Substitutions in a minibinder against a Paenibacillaceae helix-turn-helix protein

Target, a helix-turn-helix protein from Paenibacillaceae: MDHPLFSETDVITIPELAKRLKIEKQRAYDIVSEPGCPLYDLGGERQKRLIWGDFLNWFRQKYRVASGG

Starting binder: SKYEKNIDSPEVADKIIDEDWDEMDRLADIIEAALDAGDDSDEVKARAARLAELVDIFLKIREKHPDKFSKAMSRALNEIADIVNDYLNR

This is the structural model for those sequences.
Amino acid sequence: MDHPLFSETDVITIPELAKRLKIEKQRAYDIVSEPGCPLYDLGGERQKRLIWGDFLNWFRQKYRVASGG
Amino acid sequence: SKYEKNIDSPEVADKIIDEDWDEMDRLADIIEAALDAGDDSDEVKARAARLAELVDIFLKIREKHPDKFSKAMSRALNEIADIVNDYLNR
């Protein structure tokens, strides 16, 4: 498997999250507002940060579609 | 401005949000830091002018396409508008 383009230790903003997930900006803002999202609040609407690996671990558990019935 | 005709189209508005929002957000960080540091260089002034242009564009997009802005996204735009206005009125 190829190396990921992104590092698990990357600290990213909400707009960068939207870019990485290939989703609209408003959707990214909605996702990080979900309870339990590992969001870091540094003191403002634009001072929210994510650690990429921690976000992915949460995202996979939160949004994974159950396989099989 | 040159964006006004284009932003009536929902597809053009989507493209501008996708391509330019990140630049506006980064410029806001630069200008906020410049305000805190008292940095009045020509480079900062040029970045503030660009930020003001982007804020104007996104305010018009939000006015025409409010469905493309979540509440949190809208509050972020309001914060950025405040930052550039604080800089211009310093």

All structures and binding effects described here are computed predictions, and none has been measured.

1. What follows from changing arginine 75 to lysine in the binder's helix 3? The predicted effect is positive, and this variant becomes the running best. Arg75 lies against the target's Glu45 in a salt bridge, whereas lysine finds no lasting partner. Meanwhile, binder Asp29 pairs with target Arg49, and the binder's loop residues Asp67 and Ser70 gain backbone hydrogen bonds to target Gln26. These may outweigh the lost contacts with the target's Glu45 and Arg46.

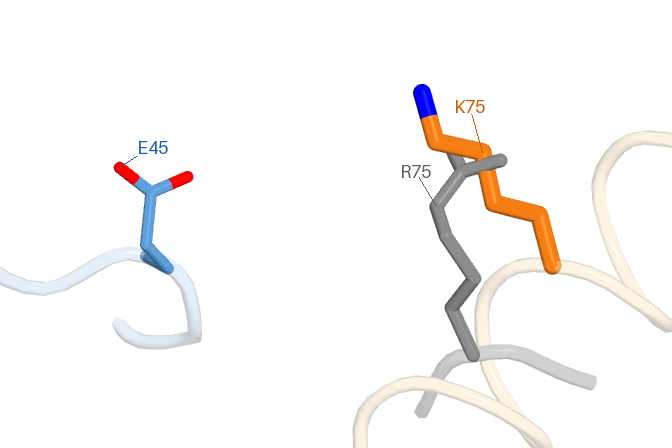
Arginine 75 to lysine near target Glu45, with the old side chain gray, the new one orange and target residues blue. Only one of the repeated predictions is pictured each time, with dashes for its possible hydrogen bonds; only those that persist from model to model count as bonds in the text.

2. How does the binder fare with aspartate 29 to leucine in helix 1 and lysine 68 to proline in the loop? It is a much poorer predicted binder, with no reliable placement on the target. Leucine cannot keep Asp29's salt bridge to target Arg49. Lys68 only grazes target Gln26, but proline could distort the loop. Either substitution might be responsible.

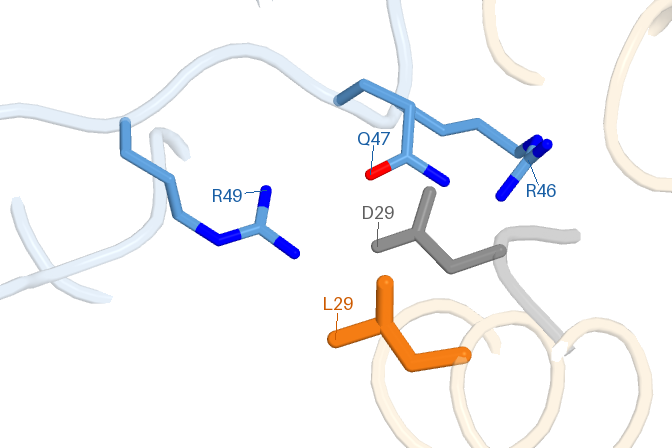
Aspartate 29 to leucine, with target Arg46, Gln47 and Arg49.

3. What about aspartate 22 to alanine in helix 1, together with alanine 72 to glutamate in helix 3? The pair is predicted to be strongly deleterious, and the binding geometry becomes uncertain. Asp22 forms salt bridges with the target's Lys19 and Lys25, while Ala72 rests on its Tyr29. Removing the first charge and crowding the aromatic ring with another are both plausible causes.

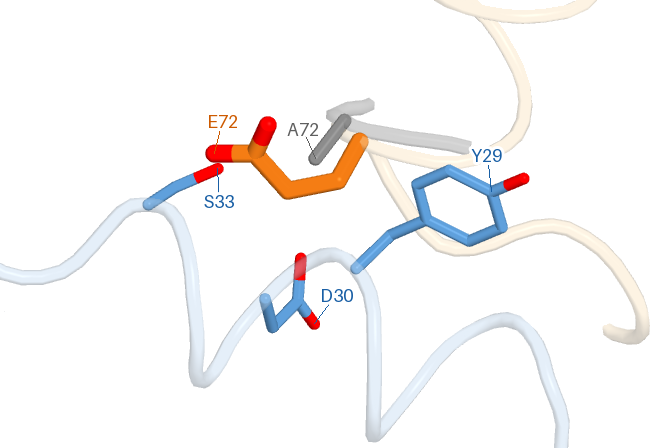
Alanine 72 to glutamate, overlaid on the earlier design's pose, with target Tyr29, Asp30 and Ser33.

4. Does aspartate 25 to asparagine in helix 1 make a difference? The predicted effect is negative, and no dependable arrangement of the complex emerges. The binder's Asp25 sits against target Pro15 and pairs with target Arg46. Asparagine is similar in size but uncharged, which suggests that the charge is useful here.

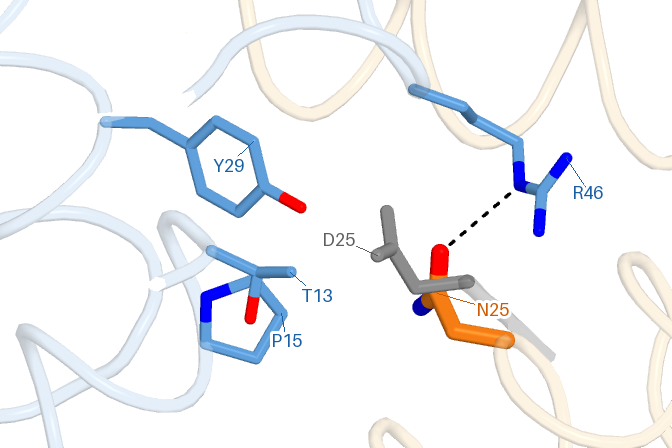
Aspartate 25 to asparagine, with target Thr13, Pro15, Tyr29 and Arg46.

5. What happens with aspartate 18 to glutamate in helix 1 and glutamate 79 to serine in helix 3? This variant is a poorer predicted binder, and its position on the target is unresolved. In the running best, Asp18 only brushes target Lys25, and Glu79 only brushes target Arg46. Such faint contacts do not explain the decline.

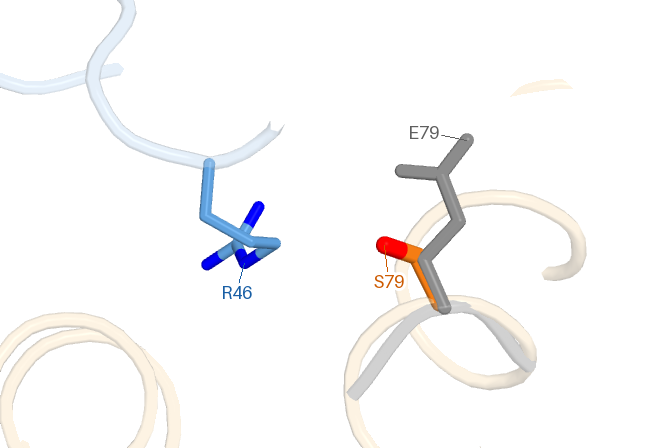
Glutamate 79 to serine, overlaid on the earlier design's pose, with target Arg46.

6. How do aspartate 25 to glutamate in helix 1 and isoleucine 80 to alanine in helix 3 play out? The predicted effect is strongly negative, leaving no trustworthy pose. Glutamate keeps the charge with which Asp25 meets target Arg46, but may fit badly beside target Pro15. Alanine removes most of the nonpolar surface that Ile80 lays against the same arginine. Their effects cannot be separated.

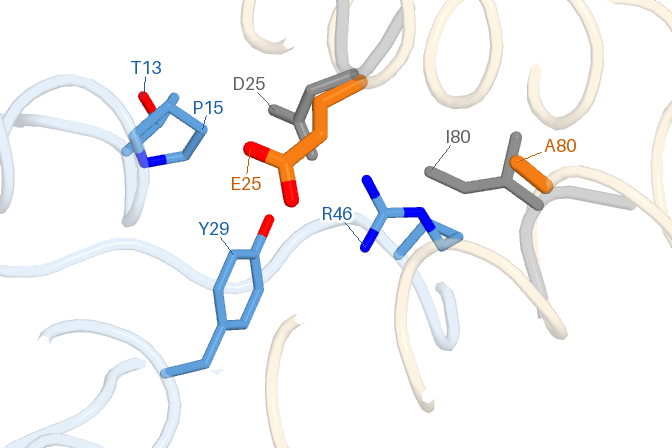
Aspartate 25 to glutamate and isoleucine 80 to alanine, overlaid on the earlier design's pose, with target Pro15, Tyr29 and Arg46.

7. What does aspartate 67 to serine do in the binder's loop? It is predicted to be deleterious, and the binder is no longer placed with confidence. Asp67 bonds to target Gln26 through its backbone, which serine could also do. The side chain may therefore matter indirectly, perhaps by holding the loop in shape.

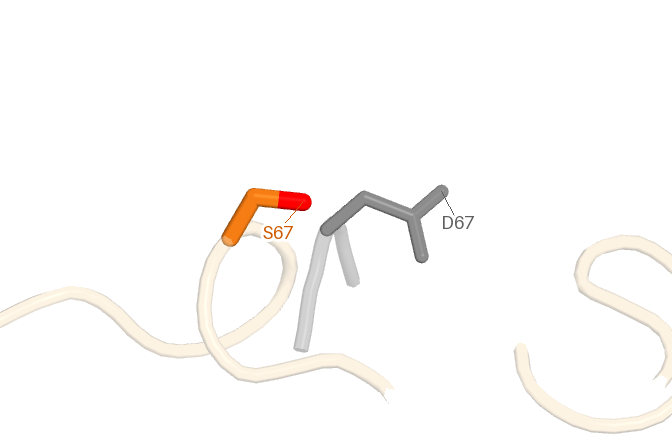
Aspartate 67 to serine, with no target residue near enough to be drawn.

8. How is binding expected to respond to aspartate 18 to lysine in helix 1? The variant is a far poorer predicted binder, without a credible docked structure. The binder's Asp18 has only marginal contact with target Lys25, but reversing its charge could bring repulsion into this basic part of the target.

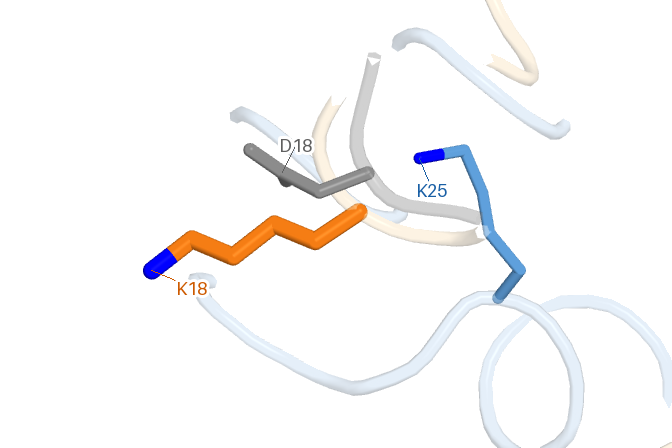
Aspartate 18 to lysine, with target Lys25.

9. What comes of serine 70 to glycine in the loop? The substitution is predicted to be neutral, so the running best stands. Ser70 hydrogen-bonds to the target's Gln26 and Asp30, while glycine merely skims Asp30. Elsewhere, binder Asp29 loses target Arg49, but binder Asp25 and Glu32 regain bonds to target Arg46, which may compensate.

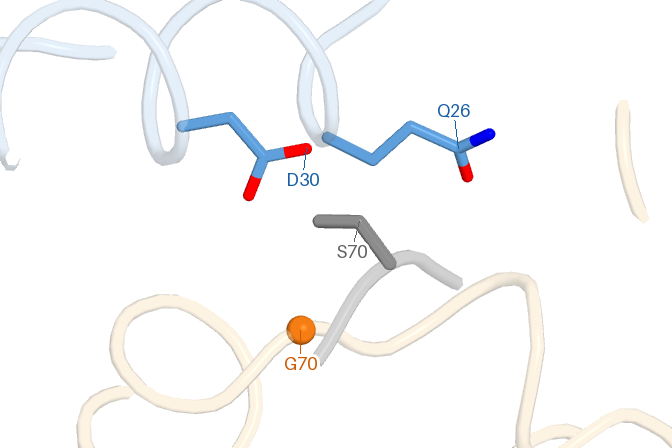
Serine 70 to glycine, with target Gln26 and Asp30.

10. What is the effect of aspartate 29 to serine in helix 1? This is predicted to be beneficial, and the variant becomes the running best. The salt bridge to target Arg49 gives way to a hydrogen bond, and binder Glu32 regains its salt bridge with target Arg46. Charge is evidently unnecessary at position 29, where a smaller side chain may let the helix settle against the target's loop.

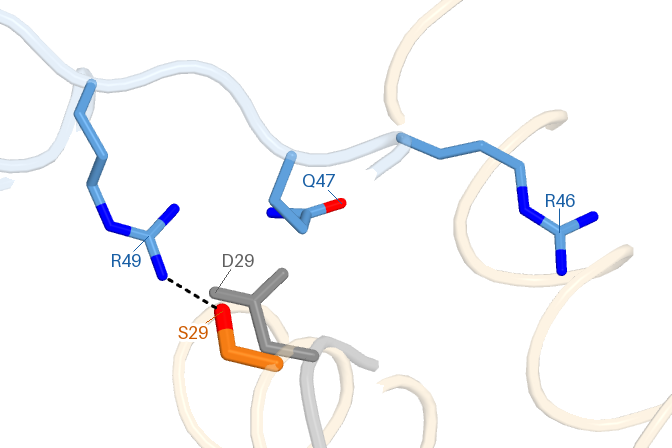
Aspartate 29 to serine, with target Arg46, Gln47 and Arg49.

11. Does it matter if helix 1 takes aspartate 22 to glutamate? The predicted effect is negative. Aspartate pairs with the target's Lys19 and Lys25. The longer glutamate keeps Lys19 and leans on target Pro15, but loses Lys25 and approaches the like charge of target Glu16. The shorter acid seems to place its charge better.

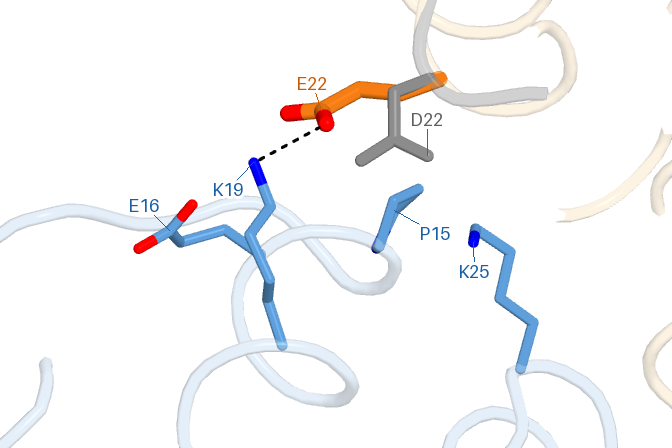
Aspartate 22 to glutamate, with target Pro15, Glu16, Lys19 and Lys25.

12. How does lysine 68 to asparagine in the loop turn out? It is predicted to be highly deleterious, and the model of the complex becomes unreliable. The slight contact between binder Lys68 and target Gln26 cannot account for this. Lysine may instead support the binder's own structure or charge balance.

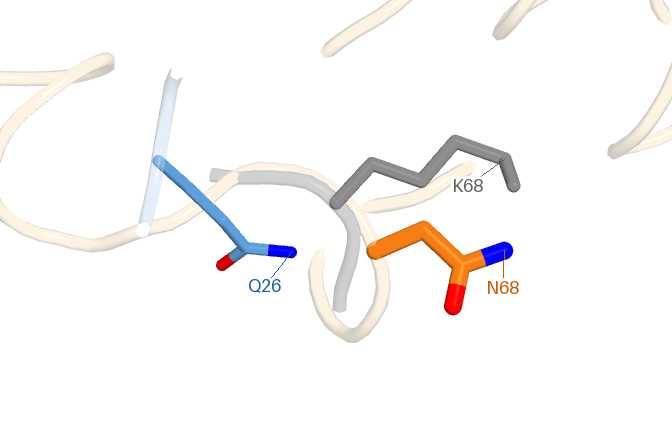
Lysine 68 to asparagine, overlaid on the earlier design's pose, with target Gln26.

13. What results from aspartate 18 to leucine in helix 1? The variant is a much poorer predicted binder, with no well-defined pose. Leucine adds no positive charge near target Lys25, so repulsion alone cannot explain both this result and the one for lysine. Losing the aspartate itself may be the shared cost, despite its minimal direct contact.

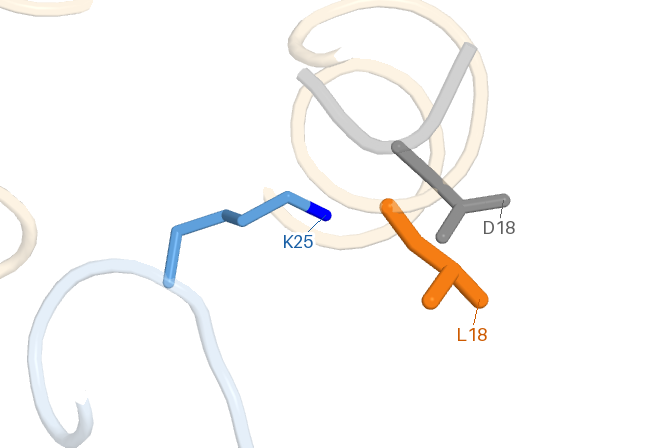
Aspartate 18 to leucine, with target Lys25.

14. What do serine 29 to alanine in helix 1 and aspartate 82 to alanine in helix 3 do together? The predicted effect is neutral, and neither is carried forward. Ala29 gives up serine's hydrogen bond to target Arg49, but nestles against target Arg46 and bonds to target Gln47 through its backbone. Position 82 loses only a glancing contact with Arg46. Small size may count for more than the hydroxyl at position 29, though the paired substitution leaves this uncertain.

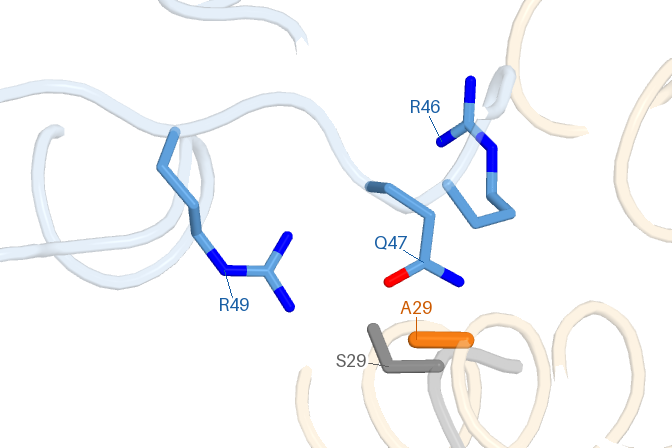
Serine 29 to alanine, with target Arg46, Gln47 and Arg49.

15. Where do leucine 35 to proline in helix 1 and serine 70 to valine in the loop lead? The predicted effect is strongly negative, and the binder shifts on the target. Position 35 loses a faint contact with target Arg46. Valine lacks Ser70's hydrogen bonds and only brushes the target's Gln26, Tyr29 and Asp30. Since glycine is tolerated at position 70, valine's bulk or proline's disruption of the helix is a likelier cause than the missing hydroxyl.

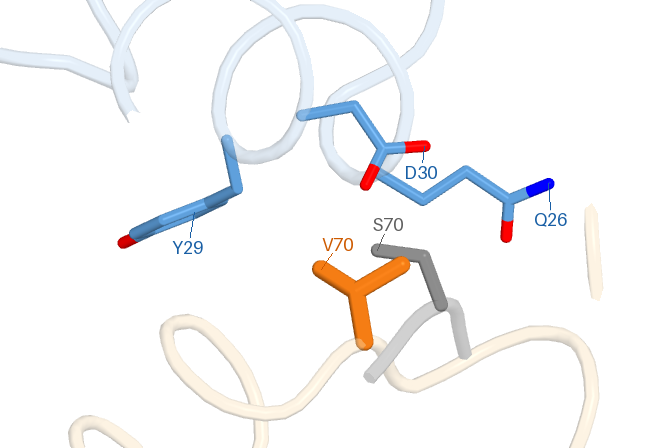
Serine 70 to valine, with target Gln26, Tyr29 and Asp30.

16. What if the loop takes lysine 68 to serine? This is predicted to be severely deleterious, and the binder's placement is in doubt. As with asparagine, losing a light touch on target Gln26 explains little. Both results point to a need for the lysine, so its loss could also account for the decline in variant 2.

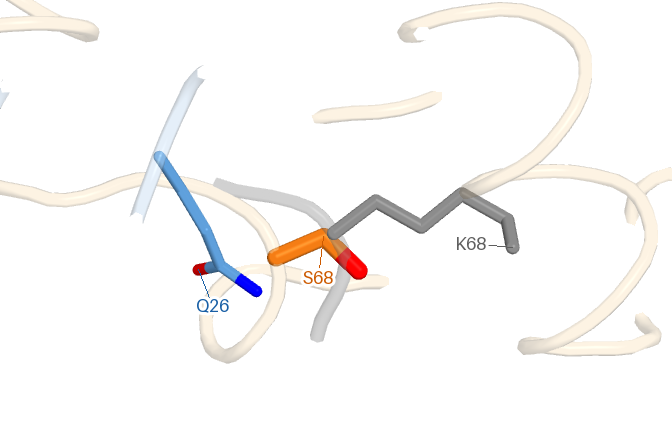
Lysine 68 to serine, with target Gln26.

17. How does tryptophan 21 to tyrosine in helix 1 compare? It gives a far poorer predicted binder. Trp21 fits against the target's Pro15, Lys25 and Tyr29 and hydrogen-bonds to Tyr29. Tyrosine keeps that bond and the contacts with Pro15 and Lys25, but no longer packs against Tyr29. The larger indole ring appears necessary to fill this site.

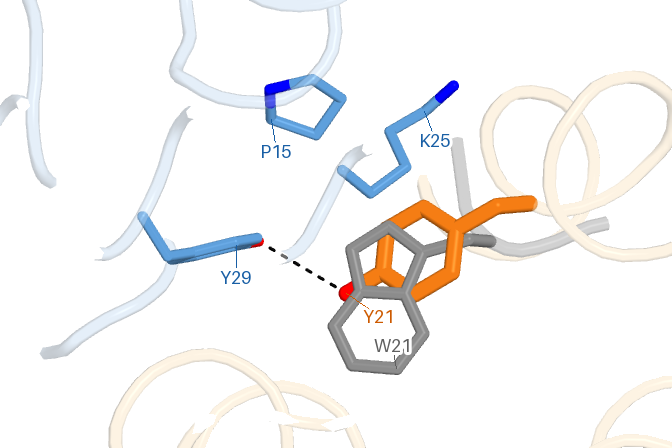
Tryptophan 21 to tyrosine, with target Pro15, Lys25 and Tyr29.

18. What happens when helix 1 takes both glutamate 32 to alanine and alanine 33 to lysine? The variant is a better predicted binder and becomes the running best. Ala32 trades glutamate's salt bridge and hydrogen bond with target Arg46 for close packing on the target's Glu45 and Arg46. Position 33 previously has no stable partner, but as lysine it lies along Glu45, forms a salt bridge with it and bonds backbone to backbone with target Gly44. Binder Asp36 also meets Gly44. The pair seems to fit this loop more closely, though neither substitution can be credited alone.

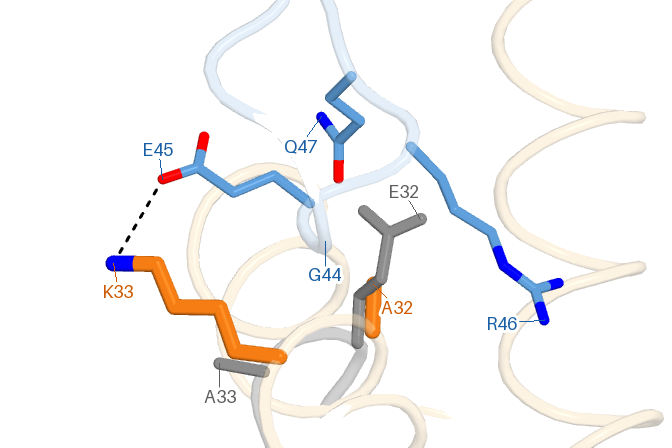
Glutamate 32 to alanine and alanine 33 to lysine, with target Gly44, Glu45, Arg46 and Gln47.

19. What does methionine 73 to tryptophan bring to helix 3? It is predicted to be neutral, and methionine stays. Both side chains rest on the target's Lys25, Gln26 and Tyr29. With tryptophan, binder Ser70 packs against Gln26 but loses a hydrogen bond to its backbone, and binder Ile17 loses its bond to Lys25. The extra bulk seems to fit without net advantage.

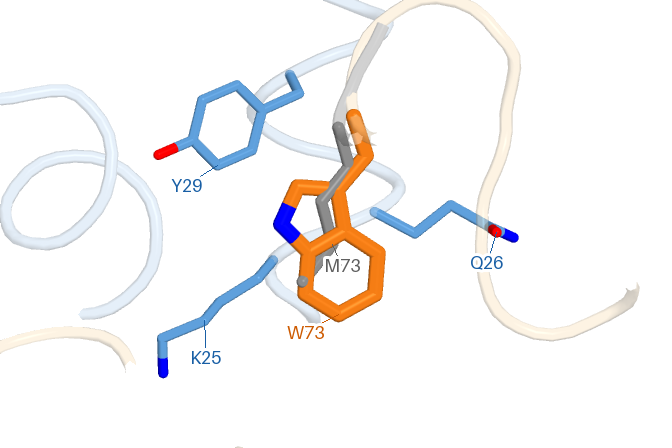
Methionine 73 to tryptophan, with target Lys25, Gln26 and Tyr29.

The overall best is variant 18, which carries arginine 75 to lysine, aspartate 29 to serine, glutamate 32 to alanine and alanine 33 to lysine. It is a far better predicted binder than the starting design, and its interface is modelled with confidence.

Final binder: SKYEKNIDSPEVADKIIDEDWDEMDRLASIIAKALDAGDDSDEVKARAARLAELVDIFLKIREKHPDKFSKAMSKALNEIADIVNDYLNR

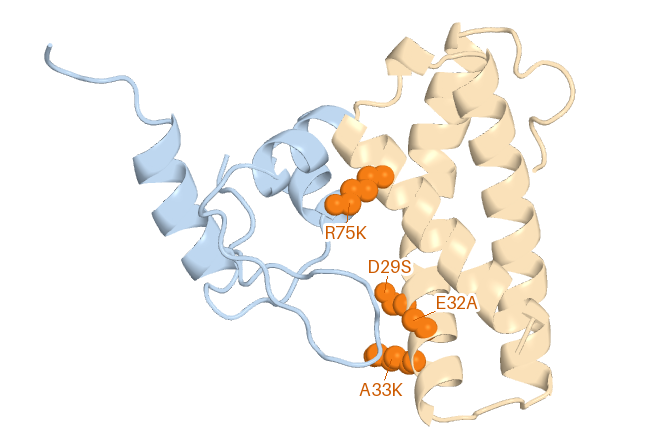
The whole final complex, with the target pale blue, the binder pale orange and side chains that differ from the start as orange spheres.

What, then, does this target want from a binder? Around its Pro15, Lys25, Gln26 and Tyr29, the predictions favor a nonpolar surface: tryptophan at binder position 21, methionine or tryptophan at 73, and the small Ala72 and Ala76 against Tyr29. They also favor short acidic side chains at binder positions 18, 22 and 25, with Asp22 reaching the target's Lys19 and Lys25.

Along the target's loop from Gly44 to Arg49, the predictions favor a small residue at binder position 29 and the combination of Ala32 and Lys33, while binder Ile83 and Asp86 meet target Arg46. Lysine is preferred to arginine at binder position 75, despite making no steady contact. The binder's own loop does best with Asp67 and Lys68 retained and with serine or glycine at 70, beside the target's Gln26 and Asp30.

The predictions weigh against shrinking the binder's Trp21, lengthening Asp22, neutralizing Asp25, or replacing Asp18 or Lys68 just because they make little contact. Proline in helix 1 or the loop also looks risky, though it appears only alongside other substitutions.